# Mutating a nanobody against UniProt Q9P4D8

The target was the protein with UniProt accession Q9P4D8.

Target sequence: MDFMKPETVLDLGNIRDALVRMEDTIIFNFIERSQFYASPSVYKVNQFPIPNFDGSFLDWLLSQHERIHSQVRRYDAPDEVPFFPNVLEKTFLPKINYPSVLASYADEINVNKEILKIYTSEIVPGIAAGSGEQEDNLGSCAMADIECLQSLSRRIHFGRFVAEAKFISEGDKIVDLIKKRDVEGIEALITNAEVEKRILDRLLEKGRAYGTDPTLKFTQHIQSKVKPEVIVKIYKDFVIPLTKKVEVDYLLRRLEDEEDDDATQKSGGYVDRFLSSGLY

Starting nanobody, numbered sequentially along the chain: QVQLVESGGGLVQAGGSLRLSCAASGFTFRSYAMAWFRRAPGKEREFVAYIYWSGGRTDYTDSVKGRFTISRDHAKNTVSLQMNSLRPEDTAVYYCAKDWGFEETYFDHWGQGTRVTVSA

The predicted pose of the binder on its target:
């Protein structure tokens, strides 16, 4: 998938390959975070005397990472969604003009506040080594948290690309539901229980493989701390539902990019232009 | 209402060729990946060939690689399976299927099938 080549972005093979790789990254990041205790002080507002800042240690560290990375174009990429949009700064590098694949409001579809809340209240307690503090590793713990949060954010907000692909294919049905503001109807149209079951079954297999892979002997004591069923539960209860929320929120606004009342005609033209490139 | 209608099956001698066709209607054909499956007598349905919606990417089960070719025609809304160097073990009912899945494959509609018999 190459964001400079729009025809590669909504290709179903590339979408599936990207989703599979994001799973591997999330599992790896959960295993790395599981080496630390829950360390609730990392997430407590004003636990540490951080100058000119009102928030948690994680909030501060992540916000500084995002501020610096924005200056080198990280959040100009279509697949990067910030946790702290208000800290982003202008890049000092030459601008990259990514072709538009998503709707103009795509960067406003942002559930990172919900991700951060669920991560600290539900995911960390489920994967941590224990419930206590680990004061000599606060920085390393928070860095592992950042990797988890960023990989979760990328996977969940990838729902915007999936939603656009579904709109191109099912536009006539989706347009009617958008006009009716039928949230439940949109969710039902984009959901397939067998597809979700296959995702969860694959996660169970991957979680077992990572826990028993003999090539990872030097990390074997690390891998055994995260049960595969916990990874599956996190996906089932949080990742999949939040991804569907992103898809629904994206689709509900999809007609805002249309210049007239008949988005179906534009959707058909959109598909024709996309397919006529000869690369799908 | 989605419809998939297979044709082109029949009796052929080993080493022979057949071309199967699947006529599609009731959906935006060019937007969906398509597949062929087969069911031999007394066996479960198995994957044969897959073609992505762009037509540029294909996949085959190992036993048919190099002998079968899947193709699609957007103007006619058809998917075809060219079967060469046929063997008796290719004897089956062949089904056309539509893949709705975006995150994973999911075949939501199936044709009634066309019978292929390969005699020794």
């Amino acid at each position: 998938m190459d964001f400079m080549k729009p025809e590669t972005v909504l290709d179903l093979g590339n979408i599936r390959d990207a989703l599979v790789r994001m799973e591997d990254t999330i599992i790896f990041n959960f295993i790395e975070r599981s080496q630390f205790y829950a360390s609730p002080s990392v997430y407590k507002v004003n636990q540490f005397p951080i100058p000119n800042f009102d928030g948690s240690f994680l909030d501060w560290l992540l916000s500084q990472h995002e501020r610096i990375h924005s200056q080198v174009r990280r959040y100009d990429a279509p697949d990067e969604v910030p946790f702290f949009p208000n800290v982003l700064e202008k890049t000092f590098l030459p601008k990259i003009n990514y072709p538009s694949v998503l709707a103009s409001y795509a960067d406003e579809i942002n559930v990172n506040k919900e991700i951060l809340k669920i991560y600290t209240s539900e995911i960390v307690p489920g994967i941590a080594a224990g419930s206590g503090e680990q004061e000599d590793n606060l920085g390393s713990c928070a860095m592992a948290d950042i990797e988890c949060l960023q990989s979760l954010s990328r996977r969940i907000h990838f729902g915007r690309f999936v939603a656009e692909a579904k709109f191109i294919s099912e536009g006539d049905k989706i347009v009617d539901l958008i006009k009716k503001r039928d949230v439940e109807g949109i969710e039902a149209l984009i959901t397939n229980a067998e597809v979700e079951k296959r995702i969860l079954d694959r996660l169970l297999e991957k979680g077992r493989a990572y826990g028993t892979d003999p090539t990872l002997k030097f990390t074997q004591h690390i891998q055994s701390k995260v049960k595969p069923e916990v990874i599956v539960k996190i996906y089932k209860d949080f990742v999949i539902p939040l991804t569907k929320k992103v898809e629904v929120d994206y689709l509900l606004r999809r007609l805002e990019d249309e210049e007239d009342d008949d988005a179906t005609q534009k959707s058909g033209g959109y598909v024709d232009r996309f397919l006529s490139s000869g690369l799908y | 209402q989605v419809q998939l209608v297979e044709s082109g099956g029949g009796l052929v001698q080993a080493g022979g060729s057949l071309r199967l066709s699947c006529a599609a209607s009731g959906f935006t054909f060019r937007s969906y990946a398509m597949a062929w499956f087969r069911r031999a007598p007394g066996k479960e349905r198995e994957f044969v060939a897959y073609i992505y919606w762009s037509g540029g990417r294909t996949d085959y089960t190992d036993s048919v690689k190099g002998r079968f070719t899947i193709s699609r025609d957007h103007a006619k809304n058809t998917v075809s399976l060219q079967m060469n160097s046929l063997r008796p073990e290719d004897t089956a009912v062949y089904y056309c299927a539509k893949d709705w899945g975006f995150e994973e494959t999911y075949f939501d509609h199936w044709g009634q099938g066309t019978r292929v018999t390969v005699s020794a």

All structures and binding effects described here were computed, and none was measured.

## Mutant 1: p.Tyr32Arg/p.Gly101Glu

In the p.Tyr32Arg/p.Gly101Glu mutant, predicted binding was weaker than in the starting nanobody, which remained the parent sequence. Binder Tyr32, in CDR1, had packed against target Ser169 and hydrogen-bonded to Glu170, while Gly101, in CDR3, had made a backbone hydrogen bond with target Arg16. The mutant could not be placed reliably on the target, so its contacts were unknown. Losing the tyrosine or crowding the glycine site could each have been responsible.

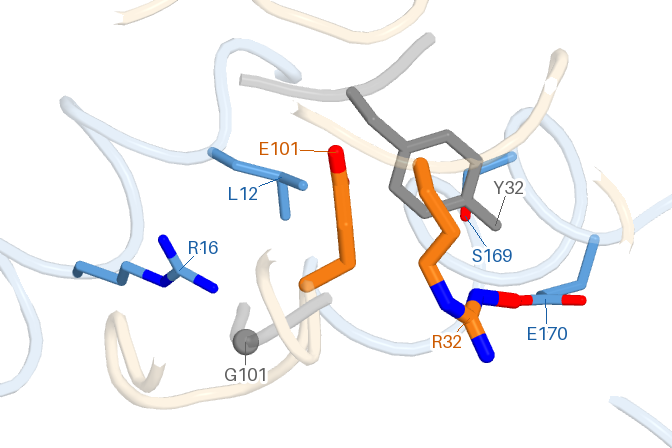
The p.Tyr32Arg/p.Gly101Glu sites, with old side chains in gray, new ones in orange, and target Leu12, Arg16, Ser169 and Glu170 in blue. Throughout, dashed lines are the polar contacts of just the one model drawn; the text counts only contacts that most of the models share.

## Mutant 2: p.Trp53Ser/p.Ser54Asn/p.Gly55Ser

Once the binder acquired p.Trp53Ser/p.Ser54Asn/p.Gly55Ser in CDR2, the modelled complex was slightly less stable, and the mutations were dropped. Binder Trp53 had rested against target Leu12, Phe274 and Leu275, hydrophobic contacts that the small serine did not replace. Asn54 gained packing against target Asp11, and position 55 stayed out of contact. CDR3 also changed, with Gly101 losing its bond to target Arg16 and Phe102 exchanging target Leu12 and Ala165 for Ile190.

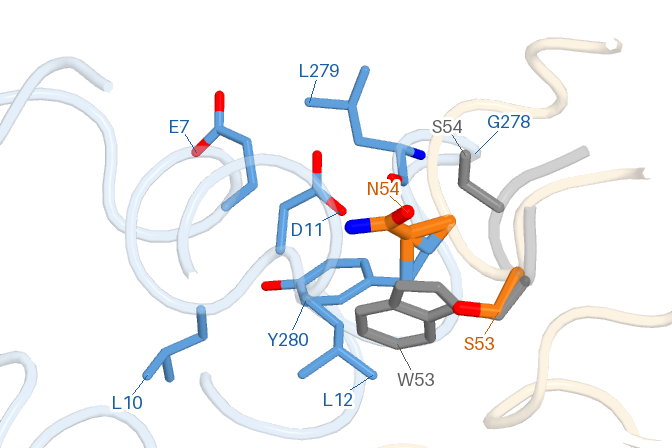
The p.Trp53Ser/p.Ser54Asn sites, with target residues including Asp11, Leu12 and Tyr280.

## Mutant 3: p.Arg30Ser/p.Trp53Ser

With p.Arg30Ser/p.Trp53Ser, the nanobody was predicted to bind better, and this mutant became the parent sequence. In CDR1, Arg30 had formed a salt bridge with target Asp272 and packed against Leu275, whereas Ser30 had no lasting partner. Binder Ser53 only grazed target Asp11 and Leu12.

The contacts did not explain the gain, since interactions were removed. Possibly the two large side chains had constrained how the loops settled, but neither mutation could be credited alone.

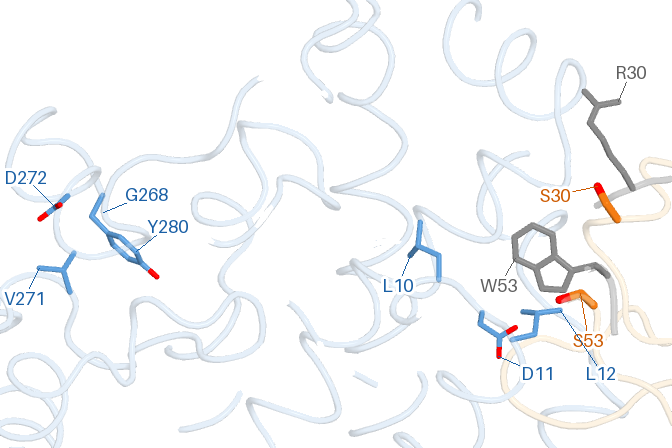
The p.Arg30Ser/p.Trp53Ser sites, with target residues including Asp11, Leu12 and Asp272.

## Mutant 4: p.Ser30Arg/p.Thr105Val/p.His109Tyr

Relative to the parent sequence, p.Ser30Arg/p.Thr105Val/p.His109Tyr lowered predicted affinity and was not kept. In CDR3, Thr105 had hydrogen-bonded to target Arg16. Valine, similar in size but without a hydroxyl, lost that bond while retaining the backbone bond to target Arg198. Binder Arg30 merely brushed target Gly278, and position 109 in CDR3 made no stable contact before or after. Binder Glu103 also lost its salt bridge to target Lys166. The missing polar interactions were a plausible cause, although the valine was never tested alone.

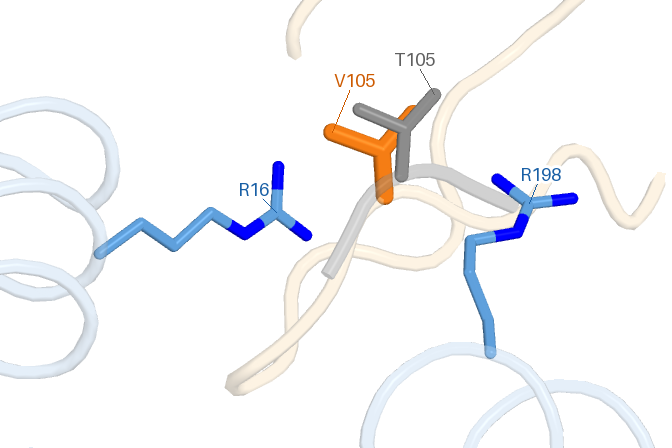
The p.Thr105Val site, with target Arg16 and Arg198.

## Mutant 5: p.Thr28Lys

In the p.Thr28Lys mutant, computed binding was slightly stronger than in the parent sequence, and the mutation was carried forward. Thr28, in CDR1, had made only glancing contact with target Ser169. Lysine formed a hydrogen bond to the backbone of target Ile168, suggesting that its longer side chain brought a donor within reach of the carbonyl oxygen.

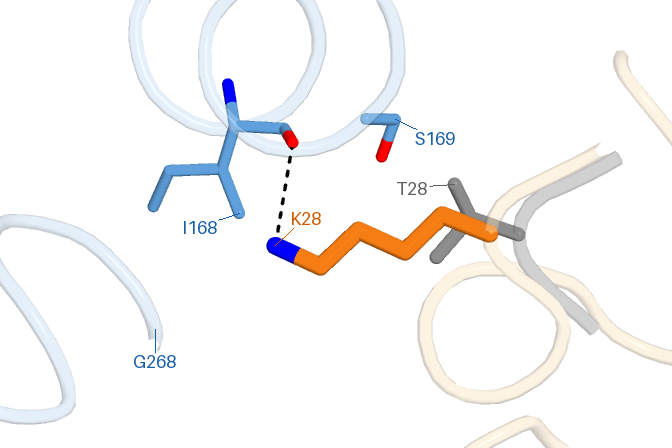
The p.Thr28Lys site, with target Ile168, Ser169 and Gly268.

## Mutant 6: p.Ala33Gly

When the binder acquired p.Ala33Gly, the complex was predicted to be less stable, so the parent sequence stood. Ala33, in CDR1, had lightly touched target Leu12, and glycine gave up that contact. Elsewhere, binder Tyr50, Tyr52 and Ser54 lost their interactions with target Arg16, Leu12 and Asp11, respectively, while Trp100 gained contacts with target Lys166, Thr191 and Val195. In this sequence, removing the methyl group may have let the loops shift at the expense of CDR2.

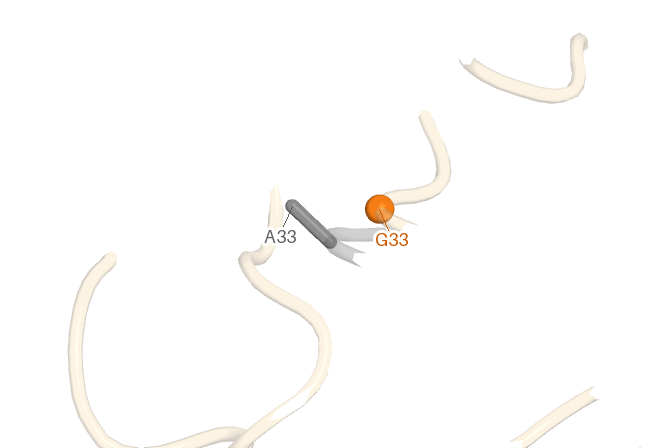
The p.Ala33Gly site, with no target residue near enough to be drawn.

## Mutant 7: p.Lys28Thr/p.Ser30Arg/p.Lys98Ala

With p.Lys28Thr/p.Ser30Arg/p.Lys98Ala, the nanobody ended up with far worse predicted binding, and the mutant was discarded. Binder Thr28 replaced the bond to target Ile168 with packing against Ser169 and a bond to its backbone. Neither position 30 nor position 98, in CDR3, held a steady contact before or after. Nevertheless, binder Ser31 and Tyr32 lost their packing against target Ser169, as did Tyr52 against target Leu12. Lys98 may have supported the loops from within the nanobody, but the combined mutations left this unproven.

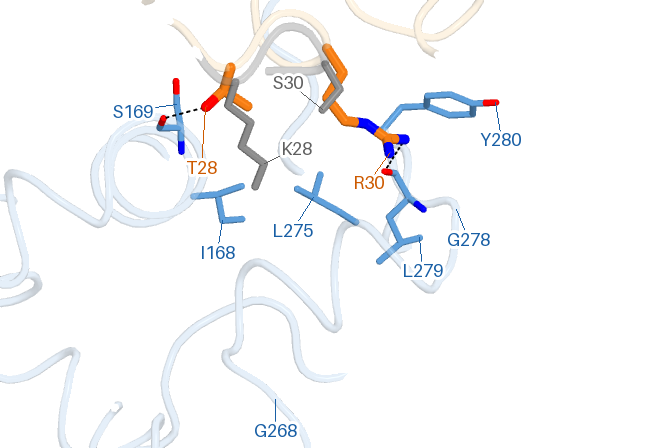
The p.Lys28Thr/p.Ser30Arg sites, with target residues including Ile168, Ser169 and Leu275.

## Mutant 8: p.Lys28Thr/p.Ser30Arg/p.Ala33Gly

Against the parent sequence, p.Lys28Thr/p.Ser30Arg/p.Ala33Gly reduced computed affinity and was set aside. Binder Thr28 lacked the bond to target Ile168 and only skimmed Ser169, while the new Arg30 and Gly33 had no stable partners. The CDR2 interactions lost with p.Ala33Gly alone disappeared again, consistent with the glycine causing a similar rearrangement.

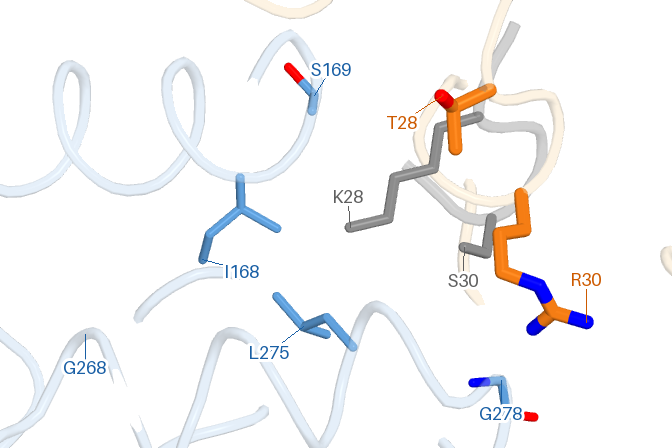
The p.Lys28Thr/p.Ser30Arg sites, with target residues including Ile168, Ser169 and Gly278.

## Mutant 9: p.Trp100Phe

In the p.Trp100Phe mutant, predicted binding was far weaker than in the parent sequence, which was retained. Trp100, in CDR3, had hydrogen-bonded to target Glu170 and packed against Asn192. Phenylalanine is also aromatic, but it is smaller and lacks the indole NH donor. Either difference could have mattered, and no reliable model of the complex emerged to distinguish them.

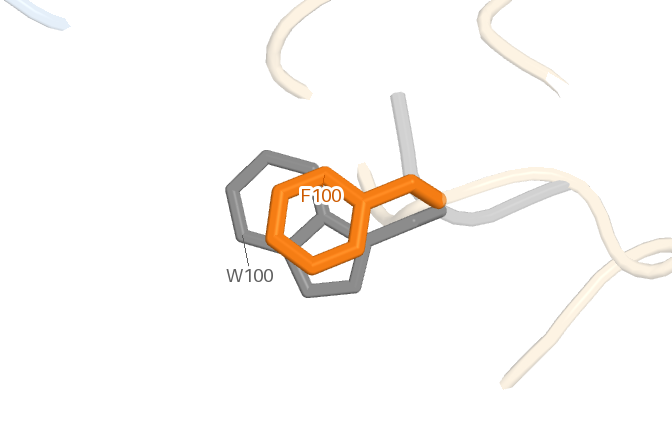
The p.Trp100Phe site, with the old binder superimposed on the new pose and no target residue within drawing range.

## Mutant 10: p.Ala33Gly/p.Ser54Arg/p.Asp59Glu

After the binder acquired p.Ala33Gly/p.Ser54Arg/p.Asp59Glu, the modelled complex was slightly more stable, and all three mutations entered the parent sequence. Binder Ser54 had hydrogen-bonded to target Asp11, and Arg54 packed against that residue instead. A positive charge near the aspartate may have helped, although no salt bridge was seen. Gly33 lost the light contact with target Leu12, and position 59, in CDR2, remained without a partner.

Glycine at position 33 had been unfavorable alone, so its companions apparently offset its cost. Their separate contributions were not resolved.

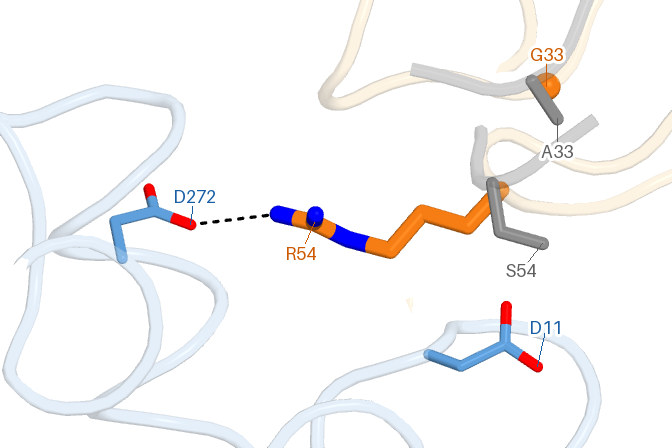
The p.Ala33Gly/p.Ser54Arg sites, with target Asp11 and Asp272.

## Mutant 11: p.Lys28Thr/p.Ser30Arg/p.Arg54Ser

As for p.Lys28Thr/p.Ser30Arg/p.Arg54Ser, the nanobody was expected to bind worse, and the parent sequence stayed unchanged. Binder Lys28 had by now only brushed target Ile168 and Ser169, and threonine kept just the latter contact. Binder Arg30 found no partner, and Ser54 lost hold of target Asp11. Binder Tyr50 and Gly101 also lost their bonds to target Arg16, and Tyr52 its packing against target Leu12. These indirect losses may have contributed to the decline.

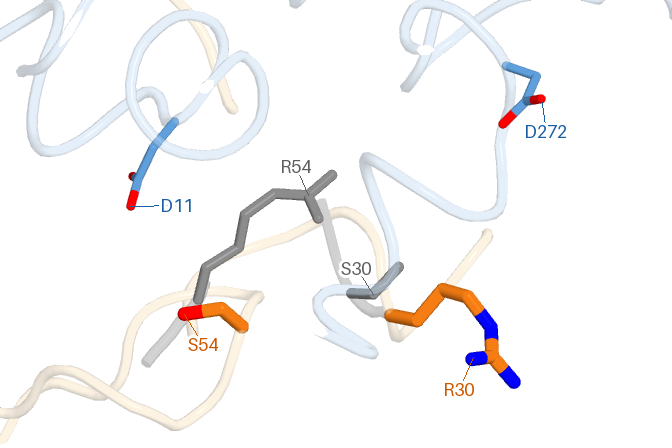
The p.Ser30Arg/p.Arg54Ser sites, with target Asp11 and Asp272.

## Mutant 12: p.Ser30Arg/p.Ser31Met/p.Arg54Ser

With the parent sequence as the baseline, p.Ser30Arg/p.Ser31Met/p.Arg54Ser left predicted affinity about level and was not adopted. In CDR1, Ser31 had packed against target Ser169, and the longer, nonpolar methionine also reached Ile168 and Leu275. Binder position 54 exchanged target Asp11 for Tyr280, while Arg30 grazed target Gly278 and Tyr280. The added hydrophobic packing may have balanced a cost from the other mutations.

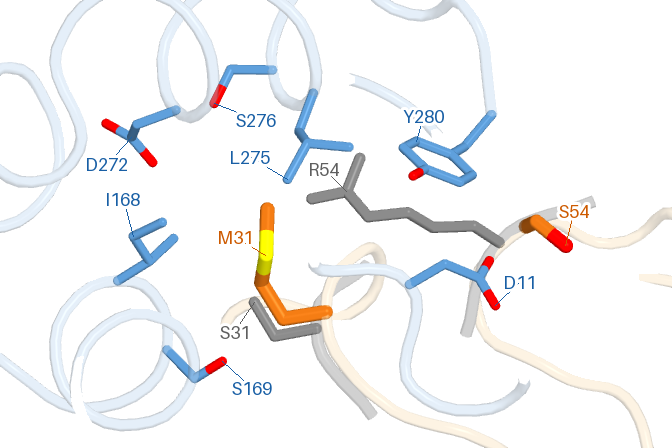
The p.Ser31Met/p.Arg54Ser sites, with target residues including Asp11, Ile168, Ser169, Leu275 and Tyr280.

## Mutant 13: p.Ser30Arg/p.Arg54Ser/p.Glu104Asp

In the p.Ser30Arg/p.Arg54Ser/p.Glu104Asp mutant, computed binding was about as strong as in the parent sequence, which was kept. Glu104, in CDR3, had packed against target Arg198 and formed a salt bridge with Arg202. The shorter aspartate formed salt bridges with both and added a backbone hydrogen bond with target Arg16. Binder Ser54 hydrogen-bonded to target Asp11, and Arg30 of the binder remained unengaged. Either acid seemed to suit this basic patch, although the accompanying mutations could have masked a preference.

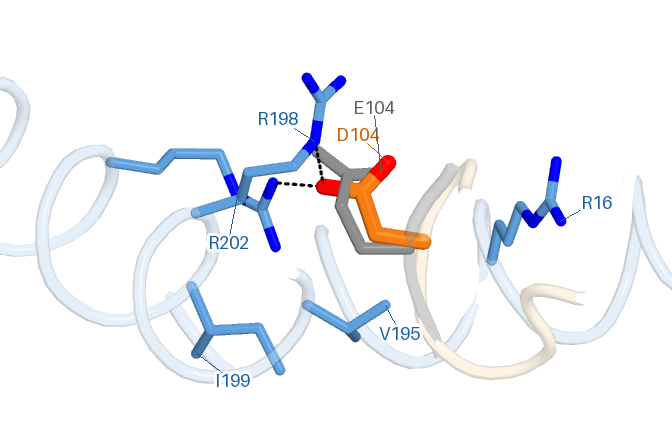
The p.Glu104Asp site, with target residues including Arg16, Arg198 and Arg202.

## Mutant 14: p.Ser30Arg/p.Arg54Ser/p.His109Tyr

Once the binder took on p.Ser30Arg/p.Arg54Ser/p.His109Tyr, the predicted complex was less stable, and the mutations were dropped. Binder positions 30 and 109 had no lasting contacts in either form, and Ser54 scarcely reached target Asp11, against which arginine had packed. As in mutant 11, binder Tyr50 and Gly101 lost their bonds to target Arg16, and Tyr52 no longer lay against target Leu12. Contacts at the mutated sites did not explain this wider shift.

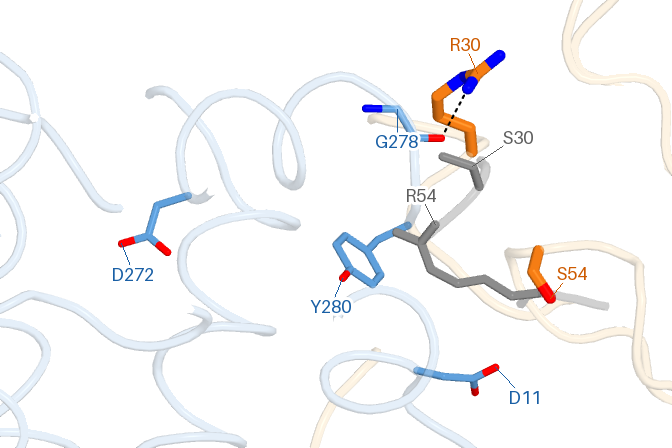
The p.Ser30Arg/p.Arg54Ser sites, with target Asp11, Asp272, Gly278 and Tyr280.

## The final design and what the predictions favored

The best design was mutant 10: QVQLVESGGGLVQAGGSLRLSCAASGFKFSSYGMAWFRRAPGKEREFVAYIYSRGGRTEYTDSVKGRFTISRDHAKNTVSLQMNSLRPEDTAVYYCAKDWGFEETYFDHWGQGTRVTVSA

It carried p.Thr28Lys/p.Arg30Ser/p.Ala33Gly/p.Trp53Ser/p.Ser54Arg/p.Asp59Glu and was predicted to bind far better than the starting nanobody, with moderate confidence in the modelled interface.

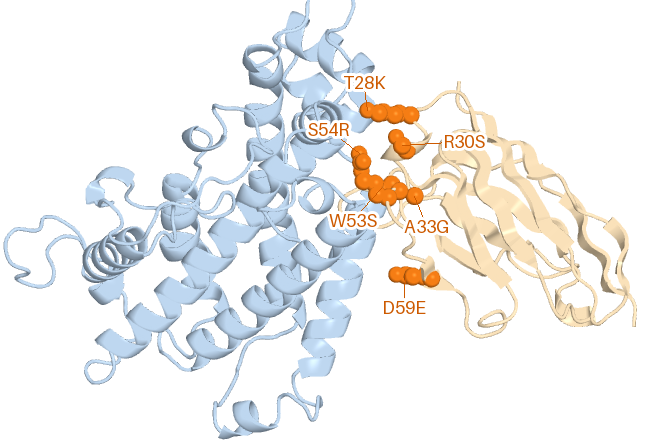
The whole final complex, with the target in pale blue, the binder in pale orange, and side chains that differ from the start as orange spheres.

The predictions favored an acidic, aromatic CDR3, which carried most of the interface. Binder Asp99, Glu103 and Glu104 paired with target Arg16, Lys166 and Arg202, respectively, and aspartate also served at position 104. Target Arg16 drew further hydrogen bonds from binder Tyr50, Gly101, Phe102 and Thr105. The binder's Tyr32, Tyr52, Phe102 and Tyr106 supplied aromatic packing, and position 100 strongly preferred tryptophan to phenylalanine.

Around this core, the models slightly favored lysine at binder position 28. They also favored serines at 30 and 53 together and, slightly, Arg54 in company with Gly33 and Glu59. No mutant that restored Arg30 improved on its parent sequence.

The predictions argued against p.Trp100Phe, against p.Ala33Gly alone and, less certainly, against p.Tyr32Arg, p.Lys98Ala, p.Gly101Glu, p.Thr105Val and p.His109Tyr, which were tested only in combinations. Above all, they favored preserving the hydrogen bonds to target Arg16 and the packing against target Leu12, whose loss repeatedly accompanied weaker predicted binding.